# A minibinder against a NIPSNAP family protein

The starting design is a 63-residue minibinder that lays four strands across a helix and adjoining loop of its target, a NIPSNAP family protein from a Planctomycetota bacterium.

Target: MSVVTVLAMGAMALIAGQGAKDAVTKEGKTVAKAFELRIYHTHPGRMPALEKRFIDHSNGLLEKHGMKLMGFWKPVPAPEGGDTVLIYLVEHASREAADKSWDAFRKDEAWLKARAESEKDGPIVKKVDVQWWGATPYSALR

Starting design: QAELRRLTVEGDEVTLVRIDDRYFIFVDLPGDLAMTRLPASALTPAVVRRIVRSAKRNHARSR

Predicted structure:
């Protein structure tokens, strides 16, 4: 399971062009930002291909679809299997906005071409673990 | 160089991306995008149907 399977809340309107922290539901409630931690596990030796795909294609396409990239990190020290783990944090205006962003991203023809090209010599990603987080008021990222 | 074609297979959206002598077959599923690699010489409607059915079965099991 790579992305949340929760259905969008009814006729919720997300107002394009507002800052992410201004998302509001149809009921008038302020909607908290959703922070998505993605933990990529690559097949052995495939980290360079993953990083090239992020740099050349994925980062721009994720941002195109409303996903704000907050940072990319690797474990220190490296895992015993070598350089096979990459995490990154994505800020979404809301949990519902995240579902819409991912749906649009998965359908983007530029993404489909980039993924196919990057994996022409074999798979890159063994699995992706996803965690959903909310910011505290004292977080620098909120 | 990549050539892209969209089609519907048994009600599911499928995208074929051809690069050189291979097809990459994407099956758009709720919350997921399954990809299968296939030699271009092996592409037939029956093989595509089998790939789609397998992707749906795996998707249902993982949800």
């Amino acid at each position: 399971m790579s992305v949340v399977t929760v259905l969008a809340m009814g006729a919720m309107a997300l107002i394009a062009g507002q800052g992410a922290k201004d998302a509001v539901t149809k009921e008038g409630k302020t909607v908290a930002k959703a922070f998505e931690l993605r933990i990529y596990h690559t097949h052995p030796g495939r980290m360079p291909a993953l990083e090239k795909r992020f740099i050349d294609h994925s980062n721009g396409l994720l941002e195109k679809h409303g996903m704000k990239l907050m940072g990319f990190w690797k474990p220190v020290p490296a895992p015993e299997g070598g350089d096979t783990v990459l995490i990154y944090l994505v800020e979404h205006a809301s949990r519902e906005a995240a579902d819409k962003s991912w749906d649009a991203f998965r359908k983007d023809e530029a993404w489909l071409k980039a993924r196919a090209e990057s994996e022409k010599d074999g798979p890159i990603v063994k699995k992706v673990d996803v965690q959903w987080w909310g910011a505290t008021p004292y977080s620098a990222l909120r | 160089q990549a050539e892209l074609r969209r089609l519907t297979v048994e009600g599911d959206e499928v995208t074929l991306v051809r690069i050189d002598d291979r097809y990459f077959i994407f099956v758009d599923l709720p919350g997921d995008l399954a990809m299968t690699r296939l030699p271009a010489s092996a592409l037939t409607p029956a093989v595509v149907r089998r790939i789609v059915r397998s992707a749906k079965r795996n998707h249902a099991r993982s949800r």

In the middle of the interface, the binder's T15, V17, I19, F24 and F26 cover the target's nonpolar L112 and A116. Around them, binder A2, L4, L33 and M35 lean on mostly charged residues, while binder R6 and R37 form salt bridges with target E109 and E119, respectively. Every structure here, and every verdict on binding, is computed rather than measured.

## The central strands and the rim

Would swapping the starting design for A2→I/F26→L/L29→E improve binding?

Prediction: No, it is a large setback, and the mutant cannot be placed reliably on the target. Beforehand, A2 rests on target K113, F26 covers L112, R115 and A116, and L29 only grazes R106. Losing the central ring is a plausible cause, but the edits cannot be separated.

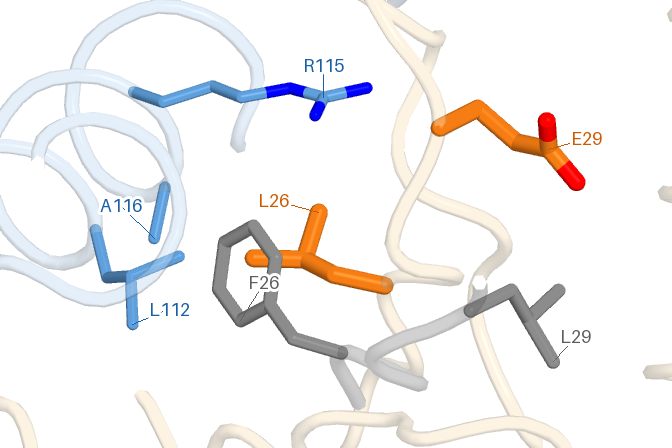
F26→L and L29→E with target L112, R115 and A116, showing old side chains in gray, new ones in orange and target residues in blue. These views use one predicted model apiece and draw its polar contacts as dashes; the text goes by what most predictions agree on, which may be fewer bonds.

Is the R37→F mutant a stronger binder?

Prediction: No, it is far weaker. R37, on the fourth strand, pairs with target E119 and lies against G122, whereas phenylalanine yields no dependable pose. A large hydrophobic ring may be a poor match for this polar rim.

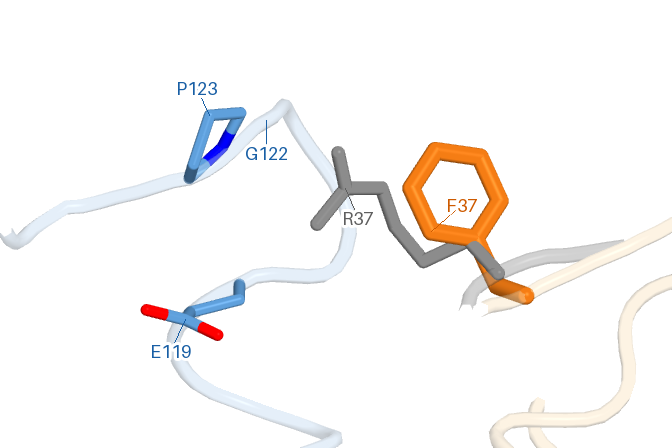
R37→F beside target E119, G122 and P123.

Should L29→F count as a gain-of-binding mutant?

Prediction: No, the effect is neutral, and leucine stays. On the third strand, L29 hardly reaches target R106, while F29 makes a backbone hydrogen bond to it. That bond does not involve the ring and brings no evident benefit.

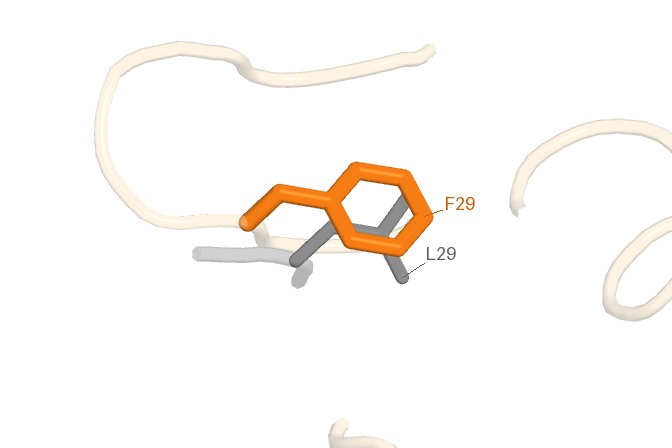
L29→F, with no target residue near enough to draw.

Does R37→Y compromise binding?

Prediction: Yes, binding is compromised. The salt bridge to target E119 disappears, the binder shifts, and tyrosine only brushes G122 and P123. Even with a hydroxyl, an aromatic side chain seems to sit badly beside this loop.

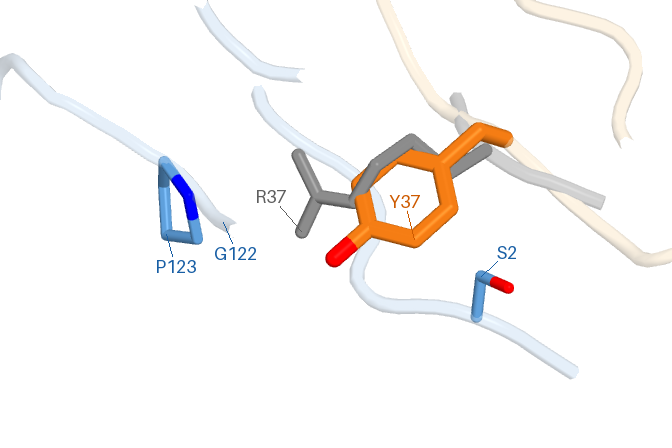
R37→Y with target S2, G122 and P123, the old binder laid onto the new pose.

Should L4→D take priority when choosing binders to make?

Prediction: No, binding falls. L4, on the first strand, lies against target E109 and K113. Aspartate gains a salt bridge with K113 but brings its negative charge close to E109. Binder A2 also loses target K113, and binder V17 loses L112. Repulsion and looser packing probably outweigh the new bridge.

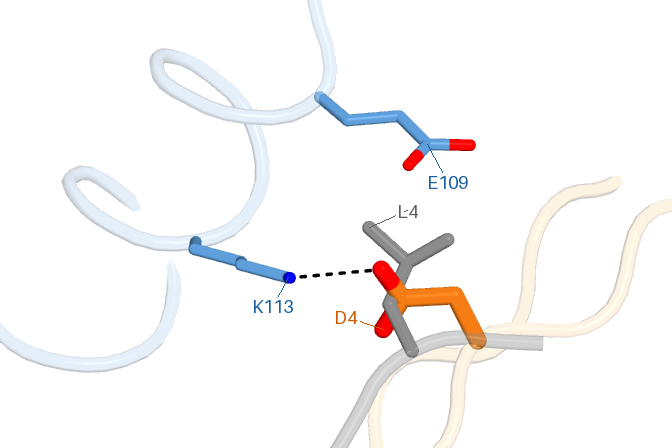
L4→D beside target E109 and K113.

Is R37→E tolerated without loss of affinity?

Prediction: Yes, affinity is about unchanged, and the edit is not kept. Glutamate gives up the bridge to target E119 and only skims E119 and K120. Since reversing the charge does no evident harm, the aromatic mutants probably suffer from their rings more than from the missing bridge.

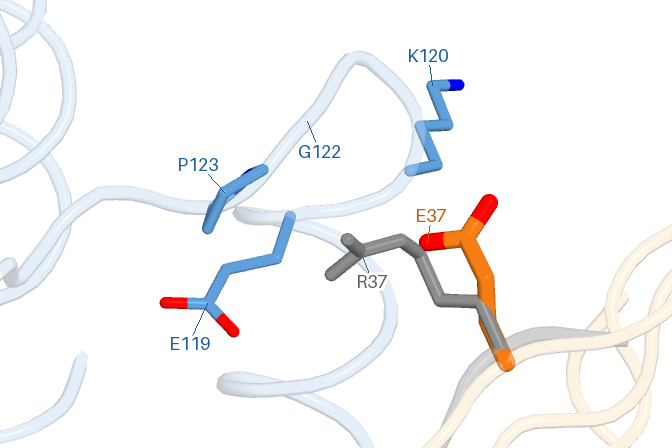
R37→E with target E119, K120, G122 and P123.

## Over the target's L112

Would swapping the starting design for F26→Y improve binding?

Prediction: Yes, it is an improvement, and this mutant becomes the working design. The third-strand ring still lies on target L112 and R115, and now hydrogen bonds to the backbone of L112 and A116. Binder L4 also reaches L112. The added hydroxyl appears to supply a polar anchor while preserving most of the ring's packing.

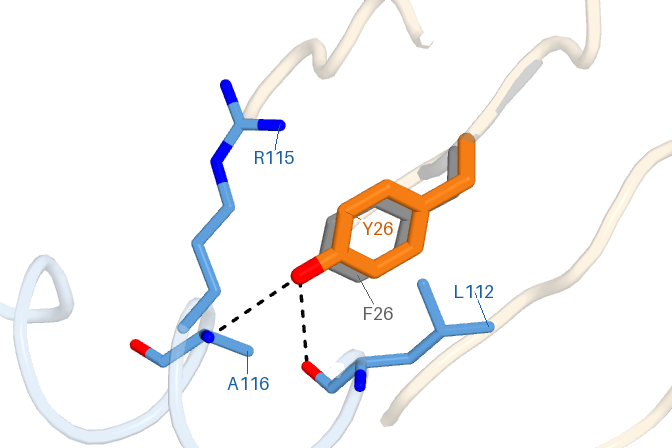
F26→Y against target L112, R115 and A116.

Is the Y26→K mutant a stronger binder?

Prediction: No, it is much weaker. Tyrosine's packing and hydrogen bonds on the target helix give way to no trustworthy pose at all. A flexible, positive side chain is likely a poor substitute next to the target's nonpolar L112 and positive R115.

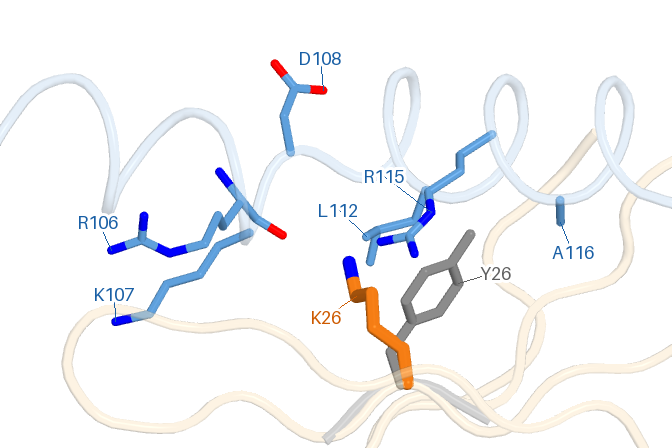
Y26→K laid onto the earlier design's pose, with target R106, K107, D108, L112, R115 and A116.

Should T15→A count as a gain-of-binding mutant?

Prediction: Yes, it gains binding and joins the working design. T15, on the second strand, presses on target L112, which alanine scarcely reaches. The contacts do not explain the gain, though removing a branched, polar group might ease the fit beside that leucine.

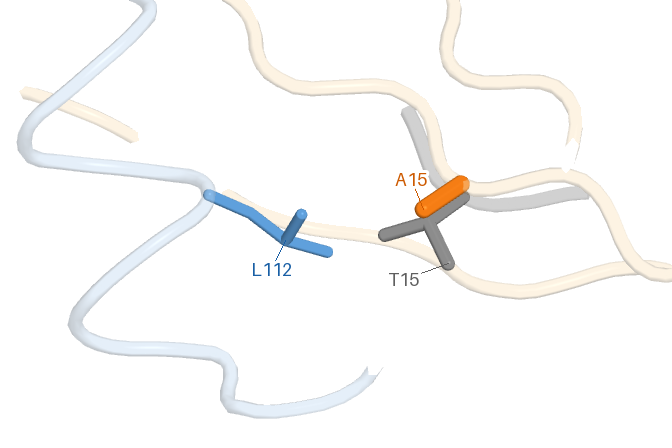
T15→A beside target L112.

## The flanks and positions beyond the interface

Does D12→S/V47→L/H59→F compromise binding?

Prediction: Yes, severely. Position 12 on the second strand and positions 47 and 59 on the binder's helix have no lasting target contact before or after. Yet binder L33 loses its backbone hydrogen bond to target R115, and M35 leaves target E119. An indirect effect on the fold is possible, with no single edit identifiable as the cause.

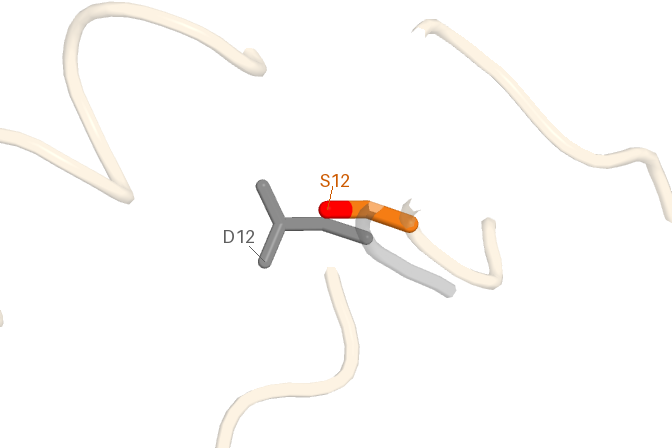
D12→S, with no target residue close enough to show.

Should L33→E take priority when choosing binders to make?

Prediction: No, binding falls sharply. On the fourth strand, L33 rests on target R106 and makes a backbone hydrogen bond to R115. Glutamate trades both for a salt bridge with R115. Binder A15 and Y26 pick up contacts, but R6 loses its bridge to target E109, Y26 its bond to L112, and M35 its packing on R115. The new charge pair seems to unsettle the wider interface.

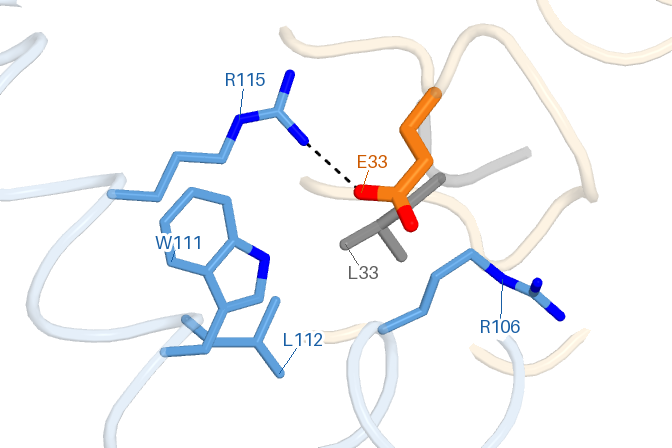
L33→E among target R106, W111, L112 and R115.

Is I19→V tolerated without loss of affinity?

Prediction: Yes, affinity holds about level, and isoleucine stays. On the second strand, valine retains target A116 and E117 and adds K120, while binder A2 gains E117. Binder D28 moves away from the like charge of target D103, but L33 loses its bond to target R115 and M35 its contact with E119. These changes may cancel out.

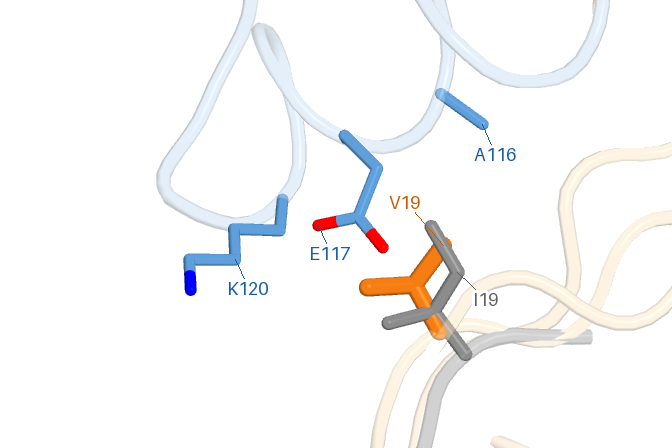
I19→V against target A116, E117 and K120.

Would swapping the working design for L7→V/D32→E/L33→M improve binding?

Prediction: Yes, it is an improvement, and all three edits carry forward. Position 7 still has no steady hold on the target, and position 32 still just grazes target R106. M33 keeps leucine's contacts with target R106 and R115 and adds K107. Elsewhere, binder R6 settles on target E109 and I19 on K120, while V17 leaves L112 and D28 moves clear of D103. Flexible, uncharged methionine may suit the long side chains here, but its contribution is not isolated.

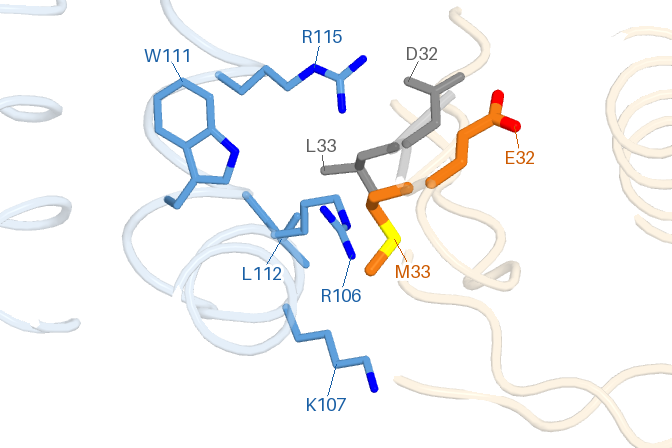
L33→M and D32→E with target R106, K107, W111, L112 and R115.

## The aromatic pair and the target's loop

Is the Y26→I mutant a stronger binder?

Prediction: No, it is far weaker. Isoleucine still meets target L112 but loses R115 and the backbone hydrogen bonds. Binder D28 and M33 also part from target K107, and I19 from K120, although R22 gains a salt bridge with target D121. A short, branched side chain presumably cannot replace tyrosine's reach and hydroxyl.

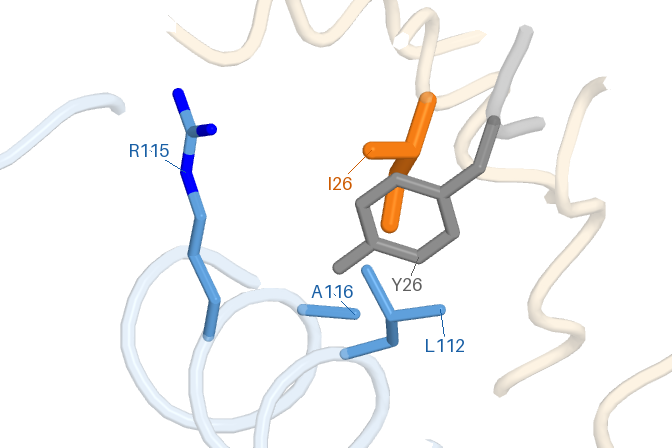
Y26→I with target L112, R115 and A116.

Should I19→V/F24→S/E32→D count as a gain-of-binding mutant?

Prediction: No, it loses binding. Positions 19 and 32 keep their contacts, but where third-strand F24 spans target A116, E119 and K120, serine only skims A116. Binder Y26 loses its bond to target A116, M33 its bond to R115, and M35 its packing on E119. The missing ring is a reasonable suspect, though this mutant cannot single it out.

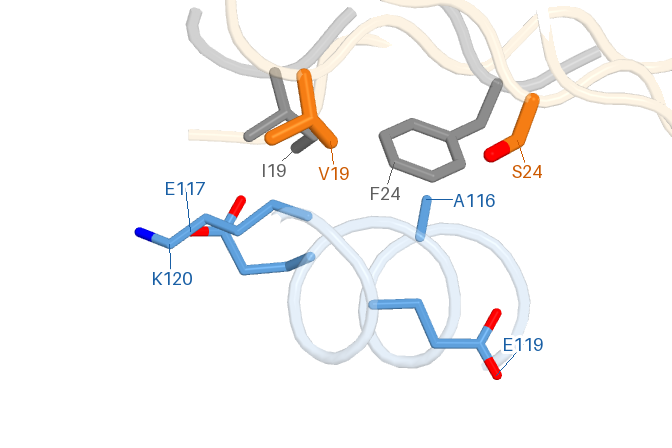
I19→V and F24→S with target A116, E117, E119 and K120.

Does L4→I/Y26→W/M33→D compromise binding?

Prediction: Yes, badly, and no reliable pose emerges. In the working design, L4 covers target E109 and L112, Y26 bonds to the helix backbone, and M33 lies along target R106 and K107. Altered branching, a bulkier ring and a new charge could each disturb this fit.

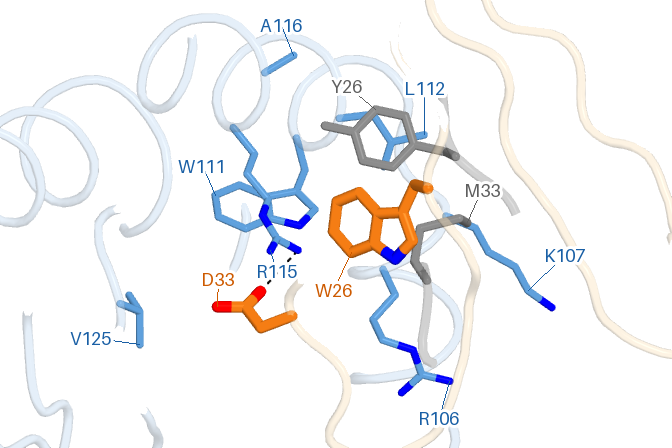
Y26→W and M33→D with target R106, K107, W111, L112, R115, A116 and V125.

Should R6→P/F24→W/Y26→F take priority when choosing binders to make?

Prediction: No, binding drops steeply and the binder's placement is uncertain. Proline removes the arginine paired with target E109 and may distort the first strand. Tryptophan may crowd F24's site on target A116, E119 and K120, and F26 lacks the hydroxyl that helps in the earlier mutant. Each edit's share is unknown.

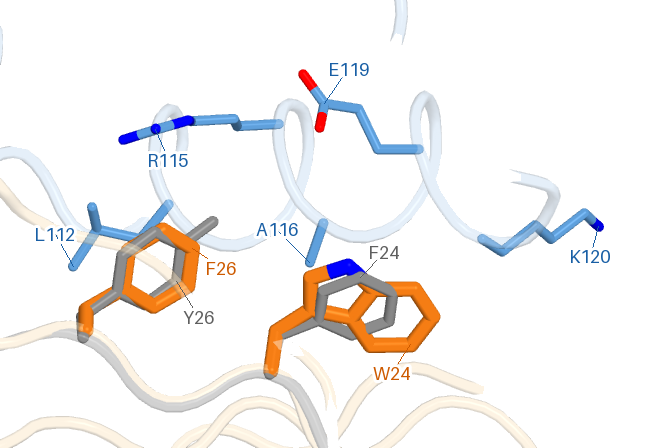
Y26→F and F24→W laid onto the earlier design's pose, with target L112, R115, A116, E119 and K120.

Is R37→N tolerated without loss of affinity?

Prediction: Yes, affinity is much the same, and arginine stays. In the working design, R37 hydrogen bonds to the backbone of target K120, while asparagine makes no persistent contact. As with glutamate, a polar side chain seems sufficient here even without a partner.

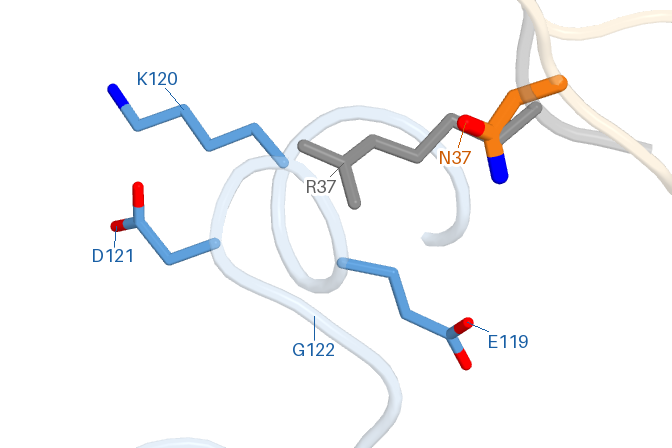
R37→N near target E119, K120, D121 and G122.

Would swapping the working design for F24→I improve binding?

Prediction: No, it is a large setback. Isoleucine keeps target A116 and K120 but loses E119. Binder D28 switches its salt bridge from target K107 to R106, and M33 and R37 lose their hydrogen bonds to target R115 and K120, although Y26 gains packing on A116 and R37 on G122. Hydrophobicity alone seems insufficient, and the flat ring may help seat the whole sheet.

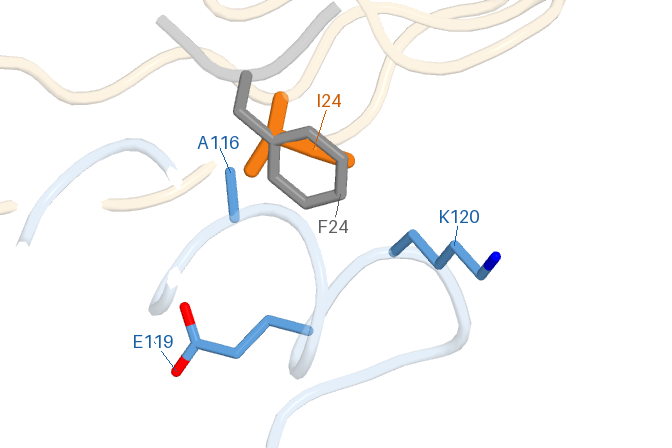
F24→I with target A116, E119 and K120.

## The whole interface

The best design carries L7→V/T15→A/F26→Y/D32→E/L33→M. It is predicted to bind far better than the starting design, and its interface is modelled with confidence.

Final design: QAELRRVTVEGDEVALVRIDDRYFIYVDLPGEMAMTRLPASALTPAVVRRIVRSAKRNHARSR

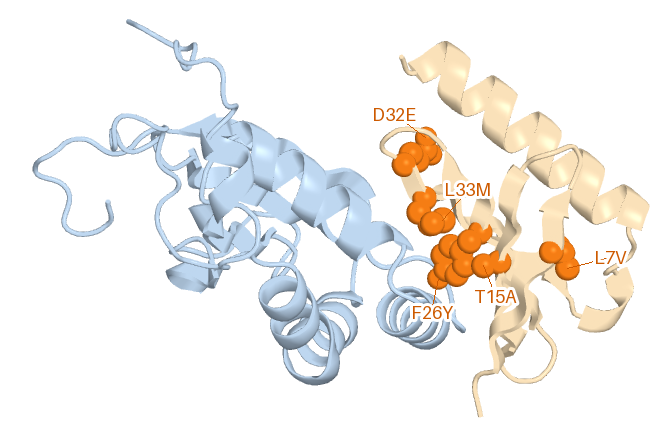
The final complex, with the target in pale blue, the binder in pale orange and side chains that differ from the start as orange spheres.

The predictions favor a sheet that covers the target's L112 and A116 and the carbon stems of the charged residues around them. Two binder rings carry the center: tyrosine at 26, which both packs and hydrogen bonds to the helix backbone, and phenylalanine at 24, which spans target A116, E119 and K120. Nonpolar side chains at 4, 17, 19, 33 and 35 surround them. Isoleucine and valine serve about equally at 19, alanine is preferred to threonine at 15, and methionine at 33 is supported only as part of a combined change. At the rim, binder R6 and D28 pair with target E109 and K107, while position 37 accepts every polar, nonaromatic side chain tried.

The predictions disfavor nonaromatic replacements at 24 or 26, aromatic rings at 37, and acidic residues at 4 or 33, even when these make a new salt bridge. They also call for care away from the interface, where a set of edits can sharply weaken modelled binding without any steady contact with the target.